Researcher: A leucine on a short loop between two strands marks this site on a cytosolic fatty-acid binding domain protein from Cordycipitaceae.

The target is: MSGVGGDPASPNTQASNKRFSSNHFGNIPNAISKKMQDVIIGKYRLSKTENFDAFLAEIGLGYIKRKLAQSTSPEITISRDGDRWTMVTSSALSTSQVSFVLGEDFAEDRQDGVSVTSRVTADENRSNTWTQTQKPGDGKDVTIVREFGDKELKVTSTVNGVTAHRVYVRV

The starting nanobody is: EVQLVESGGGLVQPGGSLRLSCAASGGLSSRDYLGWFRQAPGKEREFVAAIAWSNGLTAYADSVKGRFTISADNSKNTAYLQMNSLKPEDTAVYYCAKIFNLSVSDWGQGTLVTVSS

Here is the predicted structure of the unmutated complex.
């Protein structure tokens, strides 16, 4: 179970785990969240990429689709409404959008036609870092780590041990 | 089913210009792009340019930005690629493509462009 420990509440033999129930979703300090919200919300344009073709090939994209995906520089726009985040990835050849609440599973349709169950979590020790898992059920799980900084968004994507790095700059 | 017919290829000297046309038979939806790919001898097919059918938004490969311009005439179901400042490296067979969400659904037969002194 990546990103979330076992936190069931019960009067049974697991009572000590319930008493150690750490902060989840609703316990994150609001003042820090507003500051981190300002670091995360915005528009980002792709600046650097490494090993992305190999990553795309490993998830199963065919040659032409890989070349199209890499032929334009995408922009990512991140916004928030209440607890719901929206991330729009846009290029001249395609636009995709995901909307989610941190820590909650959501359905995502990838551009390769595969429907996955995704979850985005914020790292408790590094709240400016998101980890997304994409689970297709019978295929290769993808892990996407996003590190938000004042001027950059660093994206590390891994599937089957194949890792790509992408750096976006805030615009 | 959409049929794509390219025209306008030929032999041109470095620094010259050519204009390619791609006539589409059949309907293009508001979510389609028409575009161009090219394939030089011994090389893989690569993206050149595309235009969104509904609103004219364009995309270009870095190697052609500033030199090539894609445009569309929706009333004629035709896209055009104006190629200026041509270089020997632009020598290739140019293929028209119908694109939806990073997938090519239809290819043209191709038109040869040769840039040589």
């Amino acid at each position: 179970m990546s990103g979330v420990g076992g936190d069931p509440a019960s009067p049974n033999t697991q009572a000590s785990n319930k008493r150690f129930s750490s902060n989840h979703f609703g316990n994150i300090p609001n003042a820090i969240s507003k500051k981190m919200q300002d670091v995360i919300i915005g528009k980002y344009r792709l600046s650097k990429t490494e090993n992305f073709d190999a990553f795309l090939a490993e998830i199963g994209l065919g040659y032409i689709k890989r070349k199209l995906a890499q032929s334009t520089s995408p922009e990512i726009t991140i916004s928030r409404d209440g607890d719901r985040w929206t991330m729009v990835t846009s290029s001249a050849l395609s636009t995709s959008q995901v909307s989610f609440v941190l820590g909650e599973d959501f359905a995502e349709d990838r551009q390769d036609g595969v429907s996955v169950t995704s979850r985005v979590t914020a790292d408790e020790n590094r709240s400016n870092t998101w980890t997304q898992t994409q689970k297709p059920g019978d295929g290769k799980d993808v892990t996407i780590v996003r590190e938000f900084g004042d001027k950059e968004l660093k994206v590390t994507s891994t599937v089957n041990g194949v890792t790509a790095h992408r750096v976006y700059v805030r615009v | 089913e959409v049929q794509l017919v390219e025209s306008g290829g030929g032999l041109v000297q470095p620094g010259g210009s050519l204009r390619l046309s791609c006539a589409a038979s059949g309907g293009l939806s508001s979510r389609d792009y028409l575009g161009w790919f090219r394939q030089a001898p011994g090389k893989e097919r690569e993206f050149v340019a595309a235009i969104a059918w509904s609103n004219g938004l364009t995309a270009y490969a870095d190697s052609v930005k500033g030199r090539f311009t894609i445009s569309a005439d929706n009333s004629k179901n035709t896209a055009y690629l104006q190629m200026n400042s041509l270089k020997p490296e632009d020598t290739a067979v140019y293929y028209c493509a119908k694109i939806f969400n990073l997938s090519v659904s239809d290819w043209g037969q191709g038109t040869l462009v040769t840039v040589s002194s």

Numbering is sequential along each chain, with no antibody scheme. How do they meet?

Modeller: That leucine, target L93, touches binder Y33, F47, A59 and L102, while the framework also lies against the target helix around L68. All structures and outcomes here are computed, with no experimental measurement behind them.

Researcher: The first candidate is A59F/N101I/L102F. Binder A59 touches target L93, N101 grazes S94 and Q111, and L102 in CDR3 contacts L68, A69, L93, S94 and Q111. What happens?

Modeller: Predicted affinity falls relative to the start. No reliable pose emerges, so crowding by the phenylalanines is only a guess.

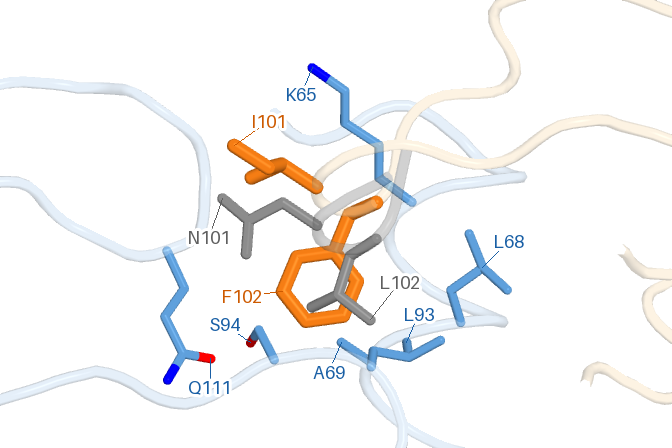
L102F and N101I near target L68, L93 and Q111, with old side chains gray, new ones orange and target residues blue. Only one of the repeated predictions is pictured each time, with dashes for its possible hydrogen bonds; the text counts only contacts that most of the models share.

Researcher: And I99V/L102P? In CDR3, I99 rests on target L68, while L102 spans helix and loop.

Modeller: It ranks lower than the start, and its placement is uncertain. Proline restricts the backbone and removes an amide hydrogen, which may distort CDR3.

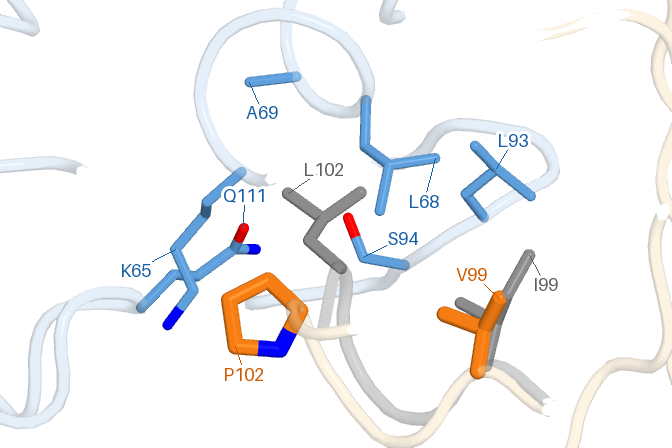
L102P and I99V laid onto the earlier pose, near target L68 and L93.

Researcher: Y33L/A59F/L102G changes three binder residues touching target L93. Y33, in CDR1, also contacts target A92 and hydrogen-bonds to its backbone. The result?

Modeller: It comes out behind the start in the prediction, without a dependable pose. Losing the leucine side chain at 102 may matter, but that effect is not isolated.

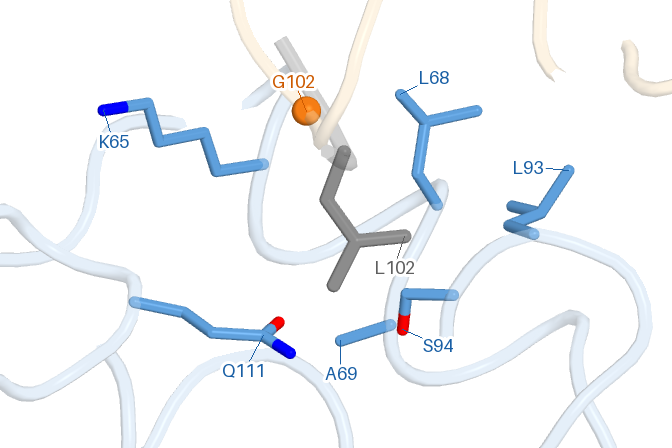
L102G near target L68, A69 and L93.

Researcher: Y33G/S103E removes that tyrosine's ring and replaces a CDR3 serine that hydrogen-bonds to target K65. How does it fare?

Modeller: Predicted affinity rises, making this the running best. E103 lies against K65 and forms a salt bridge, a plausible gain from pairing opposite charges. G33 makes no steady contact, but binder A50 and I99 now reach target L93, and binder L57 reaches A92. Removing the ring may let that target loop settle closer.

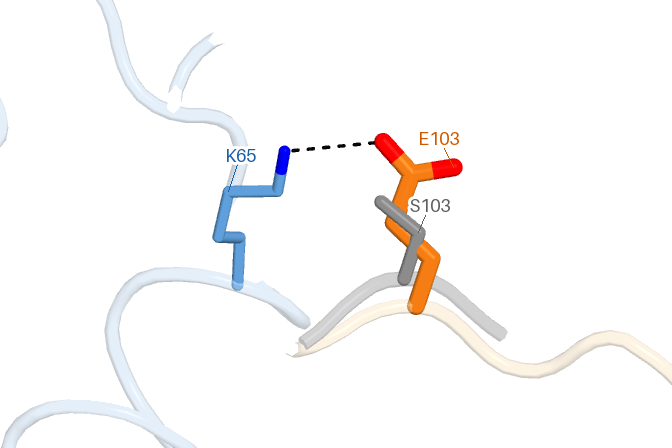
S103E beside target K65.

Researcher: What about N101Y/L102A? Both old residues now make backbone hydrogen bonds with target L93, and L102 also touches K65, L68, A69 and S94.

Modeller: It ranks far lower than the running best. There is no trustworthy pose, though alanine would presumably cover less of the helix's nonpolar surface.

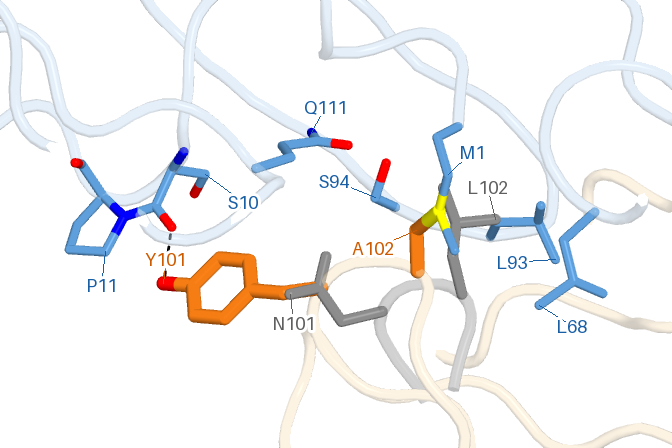
L102A and N101Y near target L68, L93 and S94.

Researcher: Consider A50N/L57V/N101S. In CDR2, A50 touches target L93 and L57 touches A92, while N101 has that backbone bond.

Modeller: This is predicted to strengthen binding, and all three mutations carry forward. N50 hydrogen-bonds to the backbone of target A92, which V57 still touches. S101 keeps the L93 bond and adds one to the backbone of target Q111. Binder L102 shifts from L93 and S94 toward Q111 and D112. The new hydrogen bonds may explain the gain, though their shares cannot be separated.

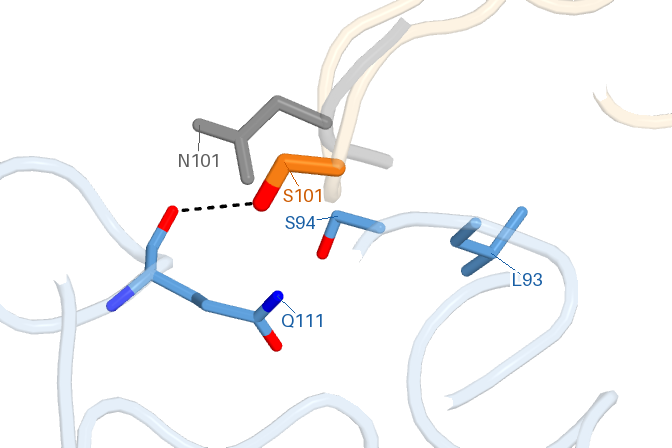
N101S near target L93, S94 and Q111.

Researcher: And A52S/S101G/L102F? Binder A52 grazes target A92, S101 bonds to L93 and Q111, and L102 touches K65, L68, A69, Q111 and D112.

Modeller: Predicted affinity falls. G101 loses the Q111 bond, and F102 leaves K65 and L68, reaching target M1, S2, L61 and L93. Binder F37 also loses L68, so poorer coverage of the helix may contribute.

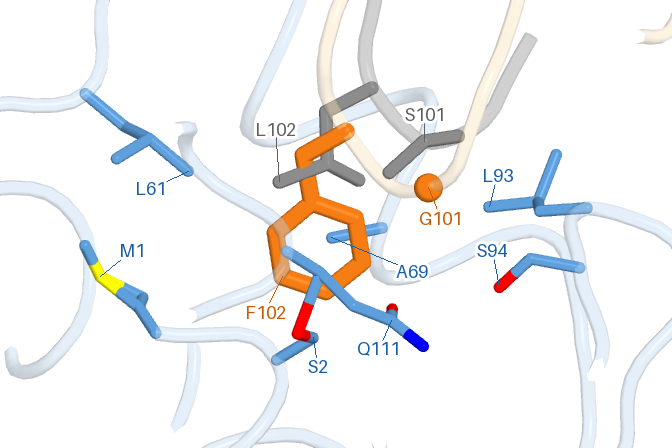
L102F and S101G near target L61, L93 and Q111.

Researcher: What of T58S/E103Q/V104D? Binder E103 pairs with target K65, while T58 only brushes A92, and V104 skims I64 and L68.

Modeller: It is expected to be a much weaker binder and cannot be placed with confidence. Glutamine cannot form the salt bridge, and aspartate puts charge near nonpolar helix residues. Either could be costly.

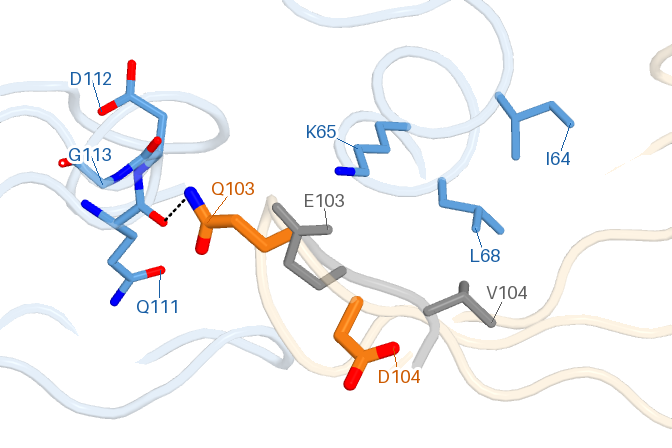
E103Q and V104D near target I64, K65 and L68.

Researcher: What does L102F do alone, replacing the leucine between the target helix and Q111 and D112?

Modeller: Predicted affinity falls sharply. F102 gains target M1, L93 and S94 but loses D112, and binder S101 loses its backbone bond to L93. The larger ring seems to change how CDR3 sits.

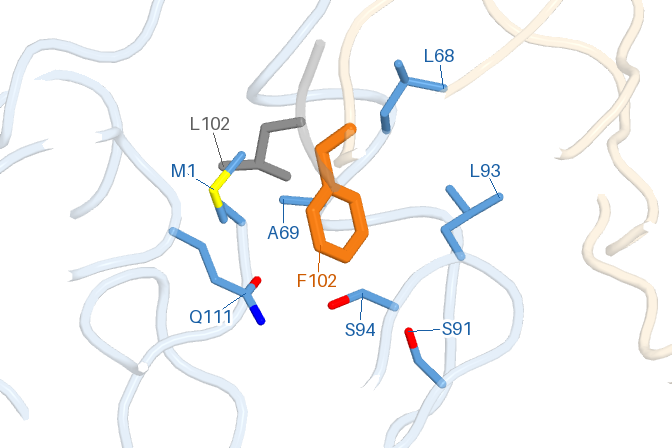
L102F near target L68, L93 and S94.

Researcher: Take N50H/A59P/F100L. Binder N50 bonds to target A92. A59 lightly touches S71, T72 and A92, and F100 grazes L93 and S94.

Modeller: It comes out far behind in the prediction. H50 trades the A92 bond for one to S71 and touches L93, P59 meets S71, and L100 has no stable contact. Binder L102 loses target K65 and D112. The missing A92 bond is one plausible cause.

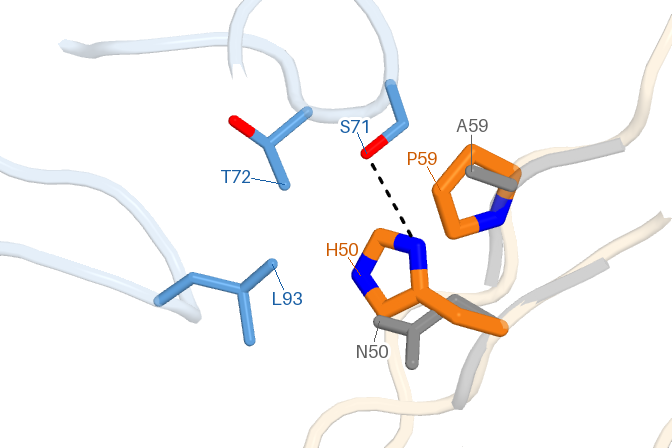
N50H and A59P near target S71, T72 and L93, with the old binder laid onto the new pose.

Researcher: And A52S/L102F, where A52 skims target A92 and L102 bridges the helix and Q111?

Modeller: This ranks far lower, with no reliable pose to explain it. L102F alone does similar damage, making it the likelier cause.

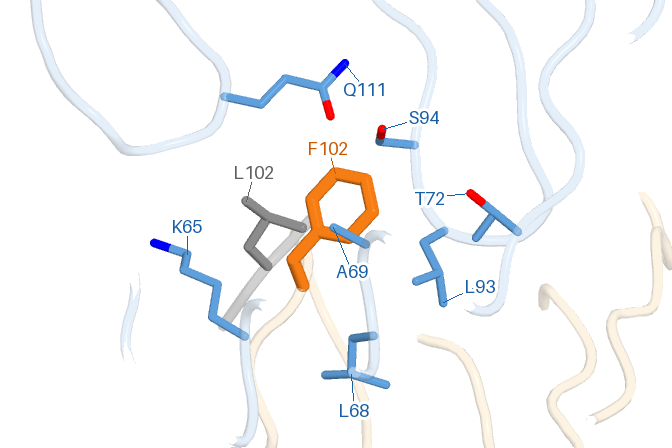
L102F near target L68, T72 and L93.

Researcher: How about A52S/V57Y/I99V? Binder A52 skims target A92, V57 rests on it, and I99 contacts L68.

Modeller: It comes out ahead in the prediction and becomes the running best. Y57 hydrogen-bonds to target E75 and lies across S90, S91 and A92. S52 settles against A92, and binder N55 gains bonds to target T95 and the S91 backbone. V99 hardly reaches L68. Tyrosine's broad ring and hydroxyl probably suit these polar strands, though no candidate isolates it.

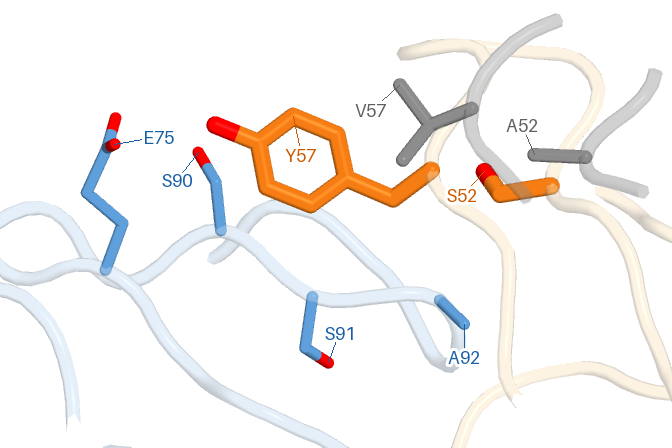
V57Y and A52S near target E75, S90, S91 and A92.

Researcher: What about S101R? The serine touches target Q111 and shares a backbone bond with L93.

Modeller: Predicted affinity rises, so R101 is kept. Both contacts persist, and binder F47 gains target K67. The contacts do not clearly explain the gain, although attraction to nearby target D109 or D112 is conceivable.

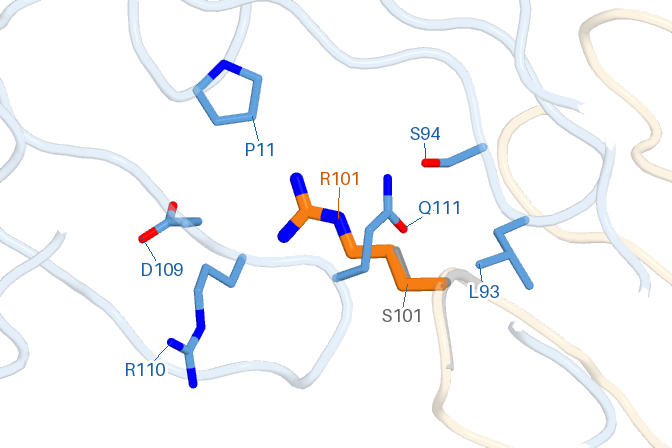
S101R near target L93, D109 and Q111.

Researcher: And N50A/V99I/L102F? Binder N50 bonds to target A92, V99 grazes L68, and L102 touches L68, A69, L93, Q111 and D112, with a backbone bond to Q111.

Modeller: It is predicted to weaken binding greatly. A50 and I99 both touch L93, but the A92 and Q111 bonds disappear, as do binder N55's bonds to the backbone of target S91 and S94. Added nonpolar contact apparently cannot replace that network.

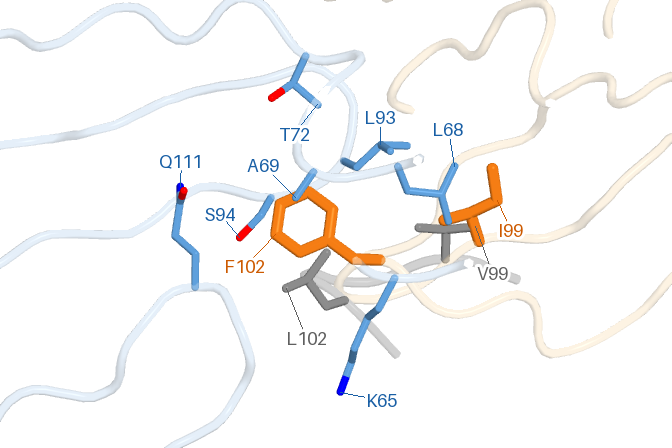
L102F and V99I near target L68, L93 and Q111.

Researcher: What if L102F comes alone on this running best, starting from those same leucine contacts?

Modeller: It ranks lower. F102 keeps the Q111 bond but exchanges target L68 for L61, and binder F47 loses target K67. Leucine's shape probably fits this space better.

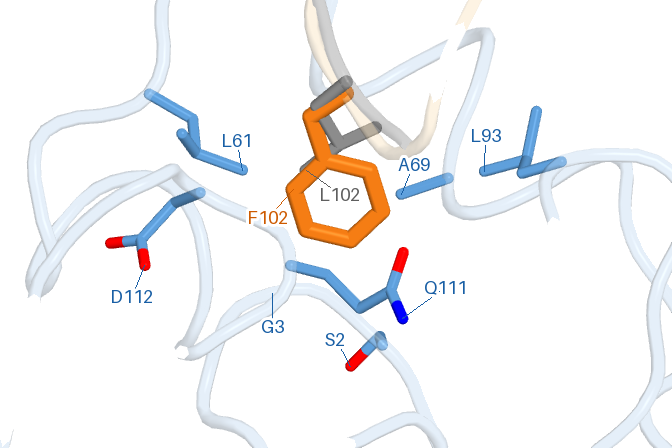
L102F near target L61, A69 and Q111.

Researcher: And N50P/S52K/Y57L? Binder N50 bonds to target A92, S52 touches it, and Y57 bonds to E75 while covering S90 through A92.

Modeller: Predicted affinity drops steeply. P50 touches target L68 but loses the A92 bond, and L57 loses E75. K52 bonds to target T95, while binder N55 loses its bonds to S91, S94 and T95. Disruption of CDR2's hydrogen bonds is the likely reason.

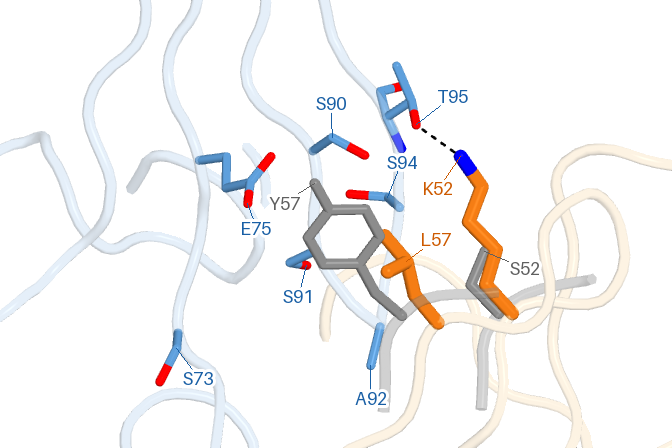
Y57L and S52K near target E75, A92 and T95.

Researcher: Which design is best overall?

Modeller: The one carrying Y33G/A50N/A52S/L57Y/I99V/N101R/S103E. It ranks far higher than the start, with a confidently predicted interface.

Its sequence is: EVQLVESGGGLVQPGGSLRLSCAASGGLSSRDGLGWFRQAPGKEREFVANISWSNGYTAYADSVKGRFTISADNSKNTAYLQMNSLKPEDTAVYYCAKVFRLEVSDWGQGTLVTVSS

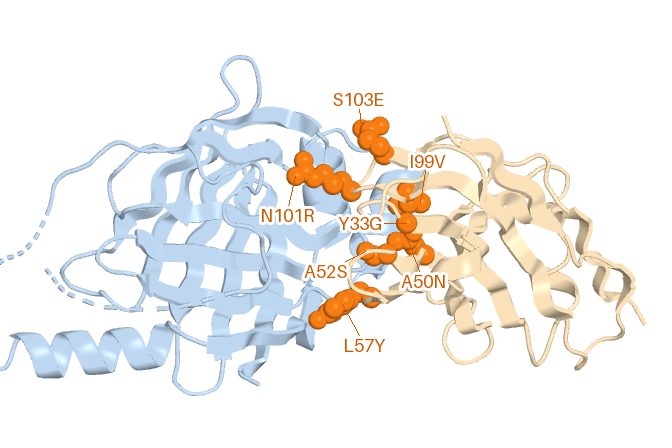
The whole final complex, target pale blue and binder pale orange, with side chains that differ from the start as orange spheres.

Researcher: What does this target want from a binder?

Modeller: The predictions favor holding the target's A92 and L93 loop with both CDR2 and CDR3. In CDR2, that means asparagines at 50 and 55 bonding to target backbone, a small residue at 52, and tyrosine at 57 reaching target E75. In CDR3, they favor arginine at 101 with its backbone bonded to L93, leucine at 102 between the helix and Q111, and glutamate at 103 facing K65. Framework F37 and F47 cover the helix, and glycine at 33 may leave useful room.

Only arginine over serine at 101 and leucine over phenylalanine at 102 rest on single mutations. The predictions argue against phenylalanine at 102 and, less directly, against shrinking that leucine, neutralizing 103 while charging 104, or giving up CDR2's hydrogen bonds for nonpolar contact.